The target was a bacterial type II toxin-antitoxin system mRNA interferase toxin of the RelE/StbE family.

Target sequence: MEFFPEAISDLKKVEKSVALRVLNKLKWISENFSEITPESLTGKLKGLFKLRVGNWRVIYSVDRKKKVIKIYMVAHRSKIYKF

Starting minibinder sequence: QSESESEEEDELIRKIVRVVRAIIAVLKAAKHASKKAKKKAVKKVLASQAKGTSAEILALAVELFKELFSDDDDDDDGEELDEAVKQAMKELLQ

Modelled complex:
């Protein structure tokens, strides 16, 4: 797994139990990505994937040649972002 | 060469994510504001980002923001965000 610096910063801001759940799910995806159908983003964002952990979302990509996942962002859904 | 291509993809995604984070920051600062005031704040930040960012990256950032925060409920958020992008691009091109 390769993390963008900002994604590491995102994980440090969340509760430890949430961060562990996110990391465990990402580890499982990394180990099994040939066998799963990840949730792809739509439109021009094809190639990016979304992981859902409760109200948290993780944006990542999969480099199947290098067998690595790259984590770009961890974000919490909140109604304050609705307008 | 493959490392160079990977770095170019990472840089593109980093720019997209940076715009999304700017939108989030503005909405956090305006969390008690009316919906109309939040729209105005988002239009302003997108216009500011357009000075250093291509129209394609701004459009992709808007799509990513929608994927993160609009996937559960209404269709109208998408139209309002698209309007904000169009207005920011008009102001930049003048």
């Amino acid at each position: 797994m390769e993390f963008f610096p900002e994604a590491i910063s995102d994980l440090k801001k969340v509760e430890k139990s949430v961060a562990l759940r996110v990391l465990n799910k990402l580890k499982w995806i990394s180990e099994n990505f040939s066998e799963i159908t990840p949730e792809s983003l739509t439109g021009k964002l094809k190639g990016l994937f979304k992981l859902r952990v409760g109200n948290w979302r993780v944006i990542y990509s999969v480099d199947r040649k290098k067998k690595v996942i790259k984590i770009y962002m961890v974000a919490h859904r909140s109604k304050i972002y609705k307008f | 060469q493959s490392e160079s291509e990977s770095e170019e993809e990472d840089e593109l995604i980093r720019k997209i994510v940076r715009v999304v984070r700017a939108i989030i920051a503005v909405l956090k600062a305006a969390k008690h504001a009316s919906k109309k005031a939040k729209k105005k704040a988002v239009k302003k930040v997108l216009a500011s980002q357009a000075k250093g960012t291509s129209a394609e990256i701004l459009a992709l950032a808007v799509e990513l923001f929608k994927e993160l925060f609009s996937d559960d409920d209404d269709d109208d958020d998408g139209e309002e965000l698209d309007e904000a992008v169009k207005q920011a691009m008009k102001e930049l091109l003048q």

All structures and binding outcomes described here were computational predictions, and none was measured experimentally.

## Candidate 1: position 17

The change p.Val17Ala improved predicted binding and was carried forward. In the binder's first helix, alanine kept valine's contact with target Met73. The binder repositioned: its Asp10 hydrogen-bonded to target Tyr72 and its Arg14 reached target Glu6 and Tyr72, while its Asp71 lost salt bridges to target Arg57 and Arg77. The smaller side chain may have let the helix seat more favorably.

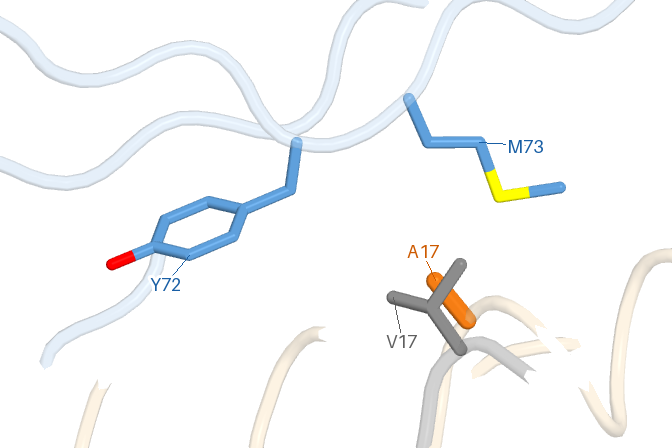
The change p.Val17Ala beside target Tyr72 and Met73, with the old side chain gray, the new one orange and target residues blue. These views use one predicted model apiece and draw its polar contacts as dashes; the text goes by what most predictions agree on, which may be fewer bonds.

## Candidate 2: position 39

Predicted binding was unchanged by p.Lys39Glu, which was not retained. This charge reversal in the second helix removed the lysine's contact with target Phe83, and binder Phe65 also lost touch with that ring. Neither contact appeared essential.

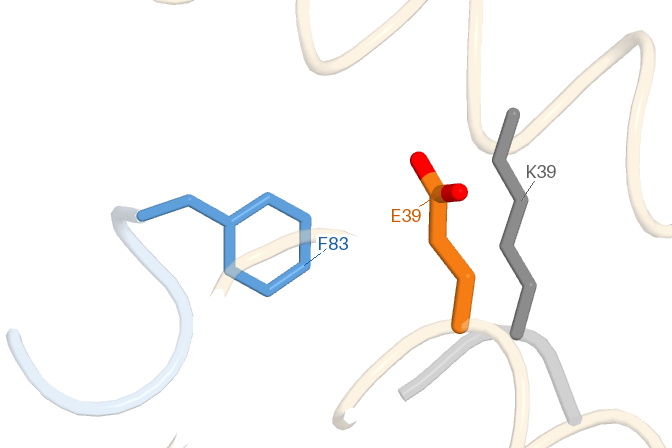
The change p.Lys39Glu near target Phe83.

## Candidate 3: positions 13, 42, 72 and 74

Together, p.Ile13Arg, p.Val42Ala, p.Asp72Asn and p.Asp74Ser performed comparably in silico to the best design so far and were set aside. Arginine, whose stem is hydrophobic, preserved isoleucine's contacts with target Leu48 and Tyr72. Binder position 42 lost target Phe83, position 72 lost its salt bridge to target Arg77, and position 74 remained unengaged. As the binder moved, its Glu67 also gave up hydrogen bonding to target Thr42, without evident net cost.

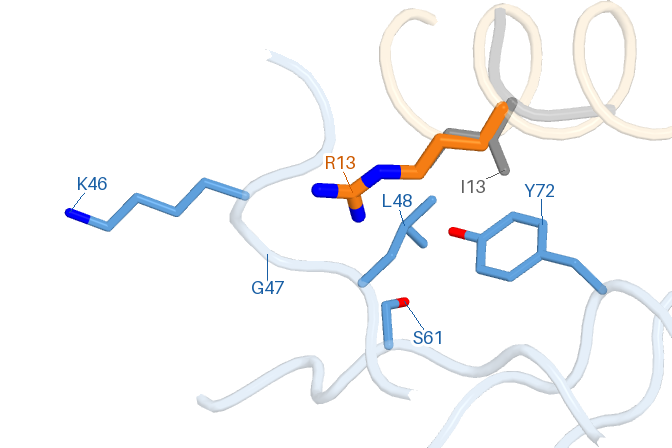
The change p.Ile13Arg among target Lys46, Gly47, Leu48, Ser61 and Tyr72.

## Candidate 4: positions 79, 81 and 92

The combination of p.Glu79Tyr, p.Leu81Phe and p.Leu92Val left predicted binding level and was not adopted. Of these fourth-helix residues, only Leu81 had grazed the target, at Arg21. The binder's placement altered, but neither new aromatic ring nor the valine found a lasting partner.

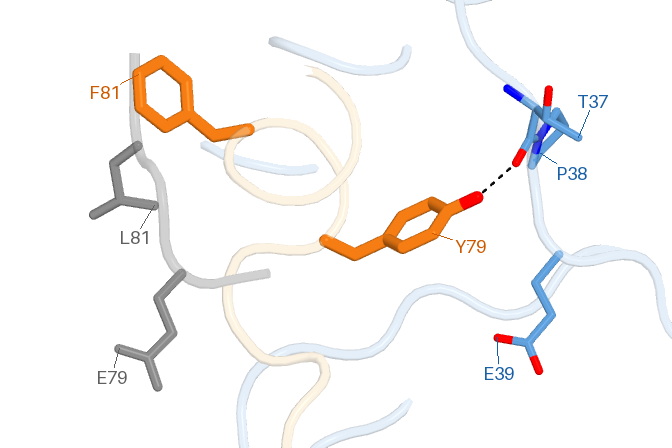
The changes p.Leu81Phe and p.Glu79Tyr near target Thr37, Pro38 and Glu39, with the old binder overlaid on the new pose.

## Candidate 5: position 20

With p.Val20Asn, predicted binding held steady, and valine was kept. Asparagine lay against target Met73 just as valine had, suggesting that this first-helix site could accept a compact polar side chain.

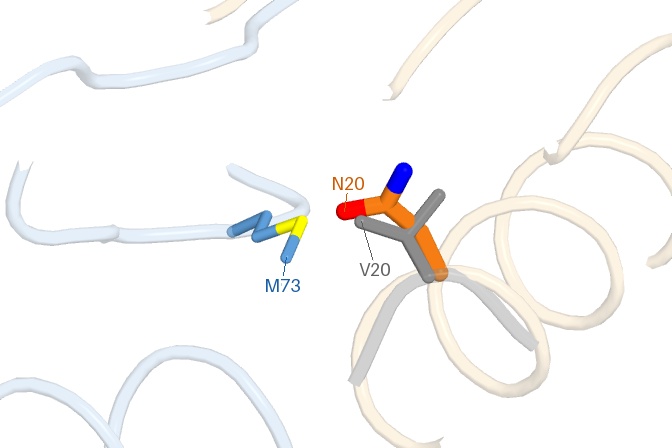
The change p.Val20Asn beside target Met73.

## Candidate 6: position 72

The change p.Asp72Glu made no appreciable difference in silico and was dropped. Although it conserved the charge in the binder's acidic loop, the longer glutamate only brushed target Arg77, where aspartate had formed a salt bridge. That bridge therefore seemed dispensable.

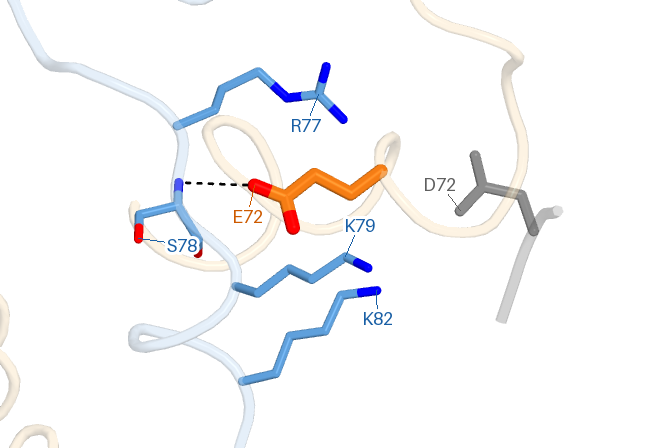
The change p.Asp72Glu near target Arg77, Ser78, Lys79 and Lys82, with the old binder overlaid on the new pose.

## Candidate 7: positions 10, 24 and 78

A candidate carrying p.Asp10Tyr, p.Ile24Gln and p.Gly78Ser underperformed in silico and was rejected. Tyrosine kept aspartate's contact with target Phe4 but lost its salt bridge to target Lys70 and hydrogen bond to target Tyr72. Binder position 24 still met target Tyr81, and position 78 stayed unengaged. The binder shifted, gaining and losing other contacts. Losing the aspartate's polar network was a plausible cause, although no change was tested alone.

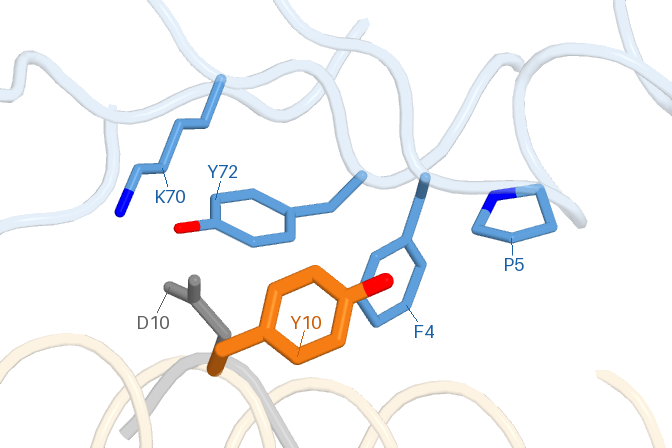
The change p.Asp10Tyr among target Phe4, Pro5, Lys70 and Tyr72.

## Candidate 8: positions 1, 4, 11 and 72

The changes p.Gln1Ser, p.Ser4Glu, p.Glu11Arg and p.Asp72Asn were jointly predicted to stabilize the complex, and this became the best design so far. Binder position 1 lost a backbone hydrogen bond to target Lys65, while positions 4 and 11 had no persistent partner before or after. Binder Asn72 rested against target Arg77 without the former salt bridge. These contacts did not explain the gain, and p.Asp72Asn had already appeared in a neutral combination.

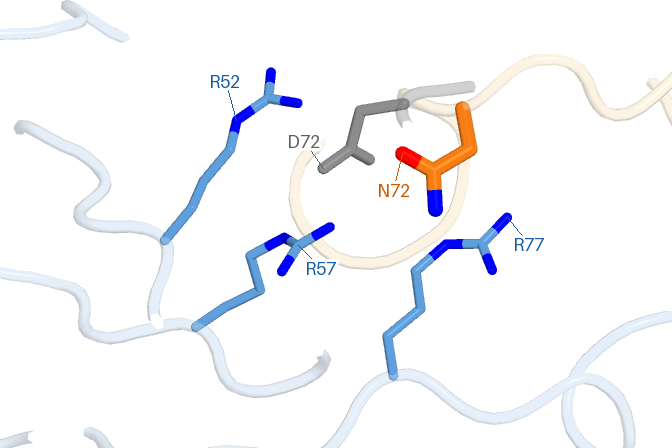
The change p.Asp72Asn near target Arg52, Arg57 and Arg77.

## Candidate 9: positions 9, 65 and 67

Combining p.Glu9Arg, p.Phe65Ala and p.Glu67Val outperformed the best design so far in silico, and all three were kept. Binder Arg9 skimmed target Ser61, where glutamate had been unengaged. In the third helix, Ala65 met target Phe83 whereas phenylalanine had met target Tyr81, and binder Val62 and Lys66 also reached Phe83. Binder Val67 gave up glutamate's contacts with target Leu41 and Thr42, but lay against target Lys50 and kept the backbone hydrogen bond to it. Removing a bulky ring may have made room for Phe83, though no single change could be credited.

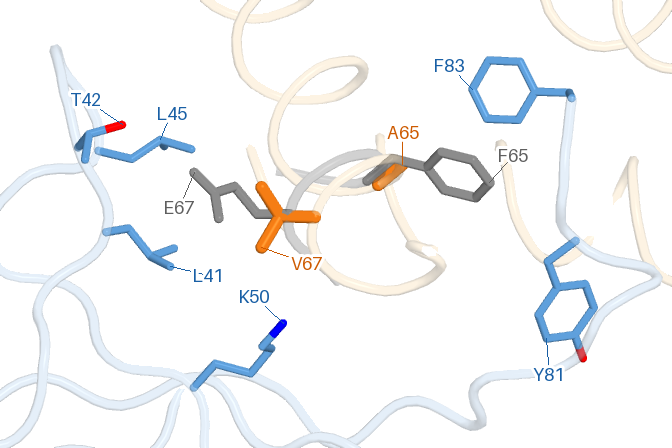
The changes p.Glu67Val and p.Phe65Ala with target Leu41, Thr42, Leu45, Lys50, Tyr81 and Phe83.

## Candidate 10: position 59

Introducing p.Ala59Glu had no clear effect on predicted binding, so alanine remained. Neither side chain engaged the target from this third-helix position, which probably explained the indifference to added charge.

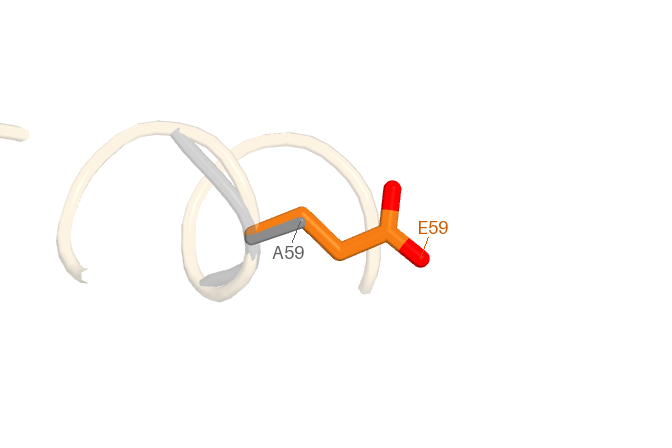
The change p.Ala59Glu, with no target residue close enough to be drawn.

## Candidate 11: position 71

The change p.Asp71Gln was neutral in silico and was not pursued. The loop aspartate had formed salt bridges with target Arg77 and Lys82. Glutamine stayed against Lys82 and hydrogen-bonded to it, so an uncharged polar group apparently sufficed.

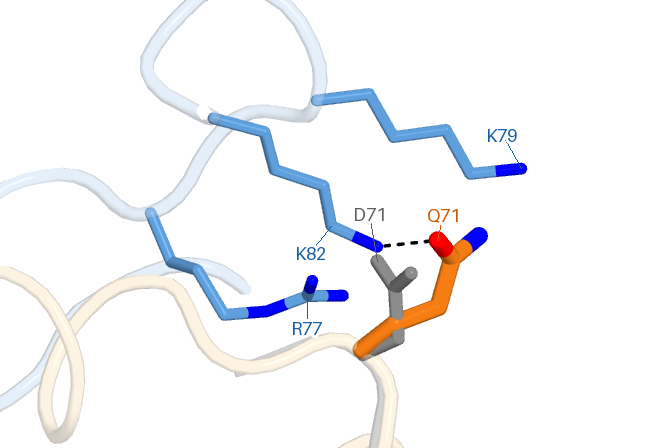
The change p.Asp71Gln near target Arg77, Lys79 and Lys82.

## Candidate 12: positions 5, 59 and 68

Predicted binding was essentially the same after p.Glu5Asn, p.Ala59Glu and p.Leu68Phe, and none was retained. Binder positions 5 and 59 remained unengaged. Phenylalanine, in the third helix, kept leucine's contacts with target Arg57 and Ile59, extended to target Met73, Ala75 and Tyr81, and made a backbone hydrogen bond with target Ser78. Losses elsewhere, including binder Lys35 and Val62 leaving target Phe83, may have offset this broader footprint.

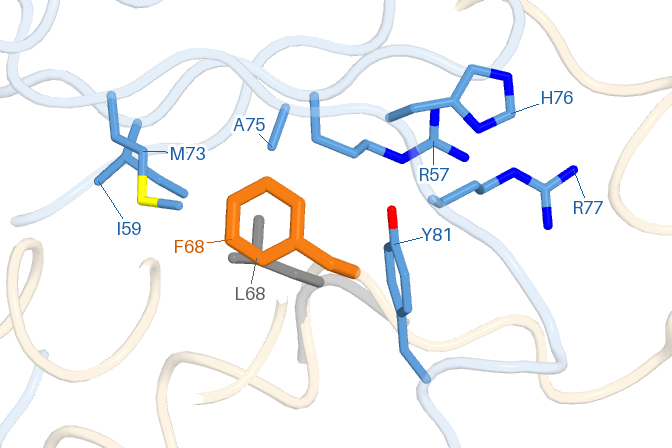
The change p.Leu68Phe among target Arg57, Ile59, Met73, Ala75, His76, Arg77 and Tyr81.

## Candidate 13: positions 56, 74, 76 and 80

The set p.Glu56Met, p.Asp74Gln, p.Asp76Leu and p.Glu80Asp matched the best design so far in silico without displacing it. The original residues had formed salt bridges with target Lys44, Arg77, Arg21 and Arg52, respectively, and Asp76 had also contacted target Val53 and Gly54. All these interactions disappeared, while binder Leu68 regained target Met73. The bridges may have contributed little, as is common for solvent-exposed charge pairs.

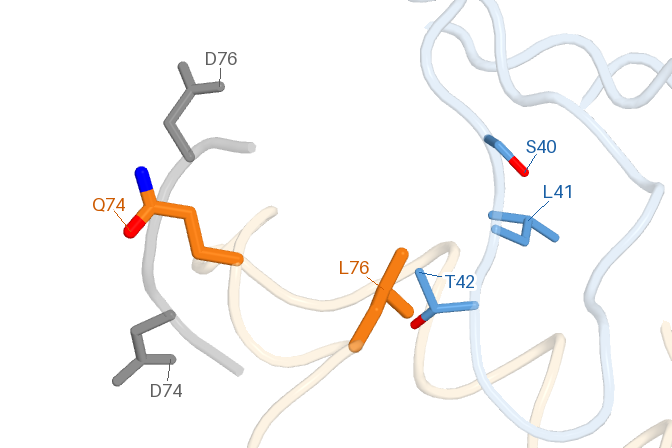
The changes p.Asp76Leu and p.Asp74Gln near target Ser40, Leu41 and Thr42, with the old binder overlaid on the new pose.

## Candidate 14: positions 20, 39, 81 and 88

Together, p.Val20Trp, p.Lys39Ile, p.Leu81Ile and p.Ala88His sharply reduced predicted binding and were discarded. Tryptophan extended valine's contact from target Met73 to Ala75, while neighboring binder Arg21 lost Met73. Binder position 39 still touched target Phe83, position 81 lost faint contacts with target Trp28 and Leu51, and position 88 stayed unengaged. Since compact asparagine had been tolerated at position 20, crowding by tryptophan was plausible, but disturbed packing within the binder could not be excluded.

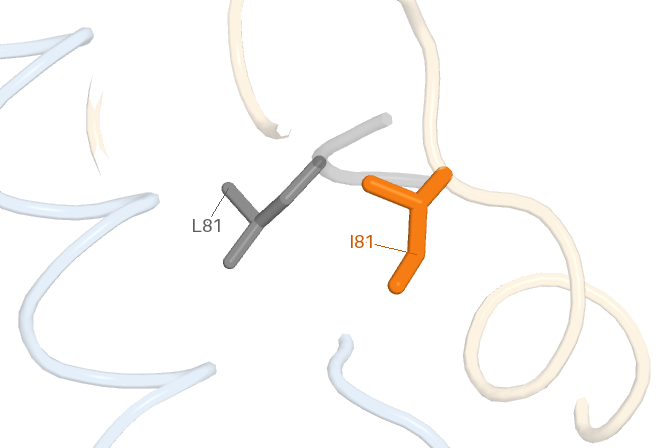
The change p.Leu81Ile, with the old binder overlaid on the new pose and no target residue close enough to be drawn.

## Candidate 15: positions 17, 27 and 71

The changes p.Ala17Ile, p.Leu27Tyr and p.Asp71Trp were predicted to destabilize the complex severely and were not kept. Binder Ile17 reached target Tyr72 as well as Met73, and Tyr27 kept target Tyr81 but exchanged Phe83 for Ile80. Binder Trp71 forfeited the salt bridges to target Arg77 and Lys82 and merely grazed Tyr81. The binder moved, loosening other first-helix contacts. Added bulk at position 17 fitted the earlier preference for alanine over valine, although either aromatic residue could have contributed.

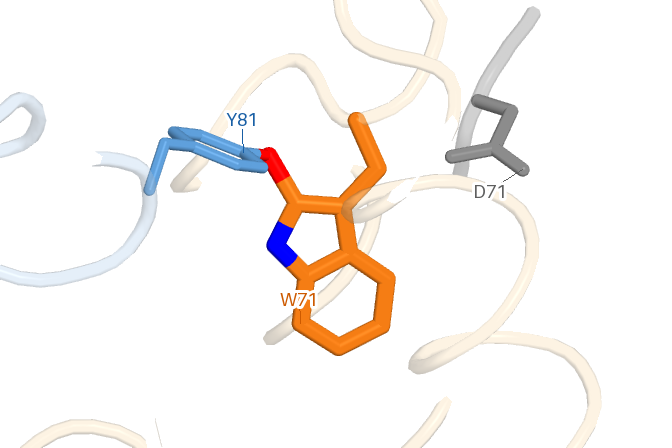
The change p.Asp71Trp near target Tyr81, with the old binder overlaid on the new pose.

## Candidate 16: position 63

Predicted binding stayed about the same with p.Glu63Arg, and glutamate was retained. Arginine preserved the third helix's contact with target Leu45 and added hydrogen bonding to target Thr42, while repositioning brought binder Arg9 to the backbone of target Lys44. These bonds may have done little more than replace bonds to water.

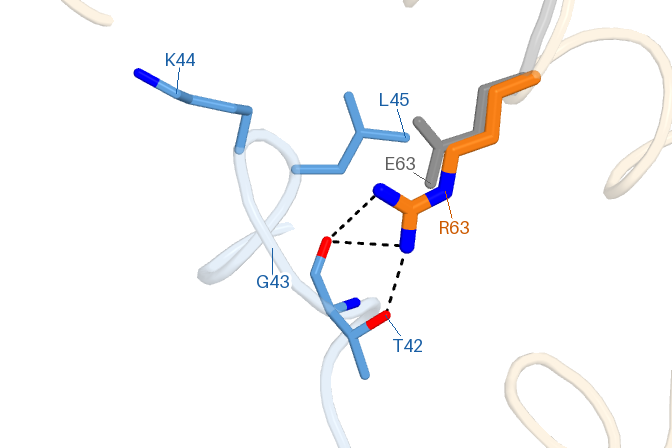
The change p.Glu63Arg beside target Thr42, Gly43, Lys44 and Leu45.

## Candidate 17: positions 10, 68 and 76

A candidate with p.Asp10His, p.Leu68Pro and p.Asp76Ala underperformed drastically in silico and was rejected. It could not be placed reliably on the target, so its contacts were unknown. Previously, binder Asp10 had engaged target Phe4, Lys70 and Tyr72, and binder Leu68 had covered target Arg57 and Ile59. Because replacing Asp76 had been tolerated in candidate 13, the likelier causes were loss of Asp10 or distortion of the third helix by proline.

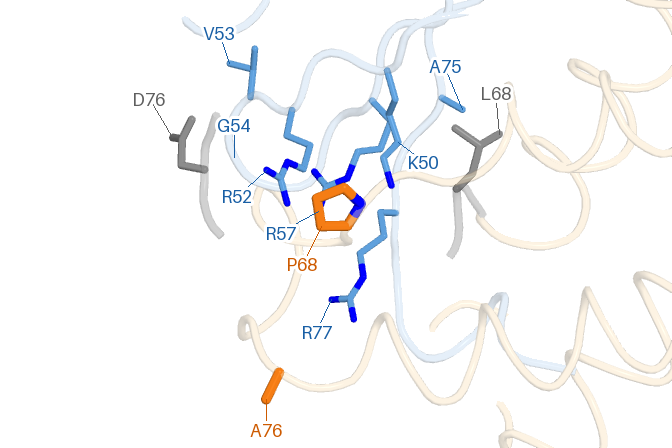
The changes p.Leu68Pro and p.Asp76Ala overlaid on the earlier design's pose, with target Lys50, Arg52, Val53, Gly54, Arg57, Ala75 and Arg77.

## The resulting design and the target's preferences

Candidate 9 was the best overall, with a confidently modelled interface and far better predicted binding than the starting design. It carried p.Gln1Ser, p.Ser4Glu, p.Glu9Arg, p.Glu11Arg, p.Val17Ala, p.Phe65Ala, p.Glu67Val and p.Asp72Asn.

Final sequence: SSEEESEERDRLIRKIARVVRAIIAVLKAAKHASKKAKKKAVKKVLASQAKGTSAEILALAVELAKVLFSDNDDDDDGEELDEAVKQAMKELLQ

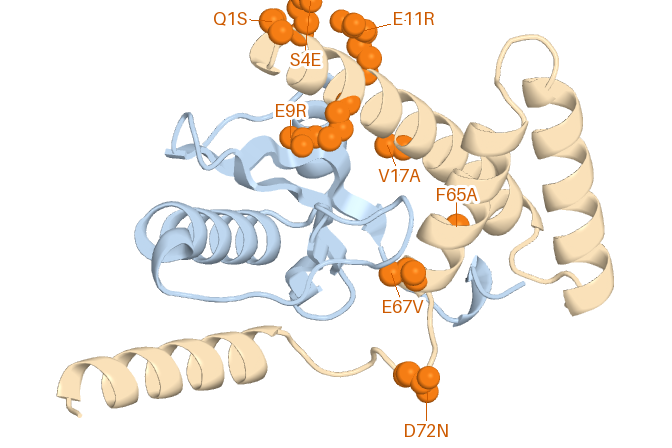
The final complex, with the target pale blue, the binder pale orange and side chains that differ from the start shown as orange spheres.

The predictions favored a close fit by the binder's first and third helices. In the first, they favored aspartate at position 10 against target Lys70 and Tyr72, a hydrophobic stem at 13 against target Leu48, and compact residues at 17 and 20 over target Met73. Alanine at 17 was the only improvement shown in isolation. Binder Ile24, Leu27 and Phe69 supplied a hydrophobic surface for target Tyr81. In the third helix, the favored arrangement had alanine at 65 beside target Phe83, valine at 67 beside target Lys50, and leucine or phenylalanine at 68 over target Ile59.

The binder's acidic loop complemented the target's basic surface, but several of its salt bridges were expendable, and extra contacts did not reliably improve predicted binding. The predictions argued against replacing binder Asp10, adding bulk at positions 17, 20, 27 or 71, or placing proline at 68, although these warnings rested mainly on changes made in combination.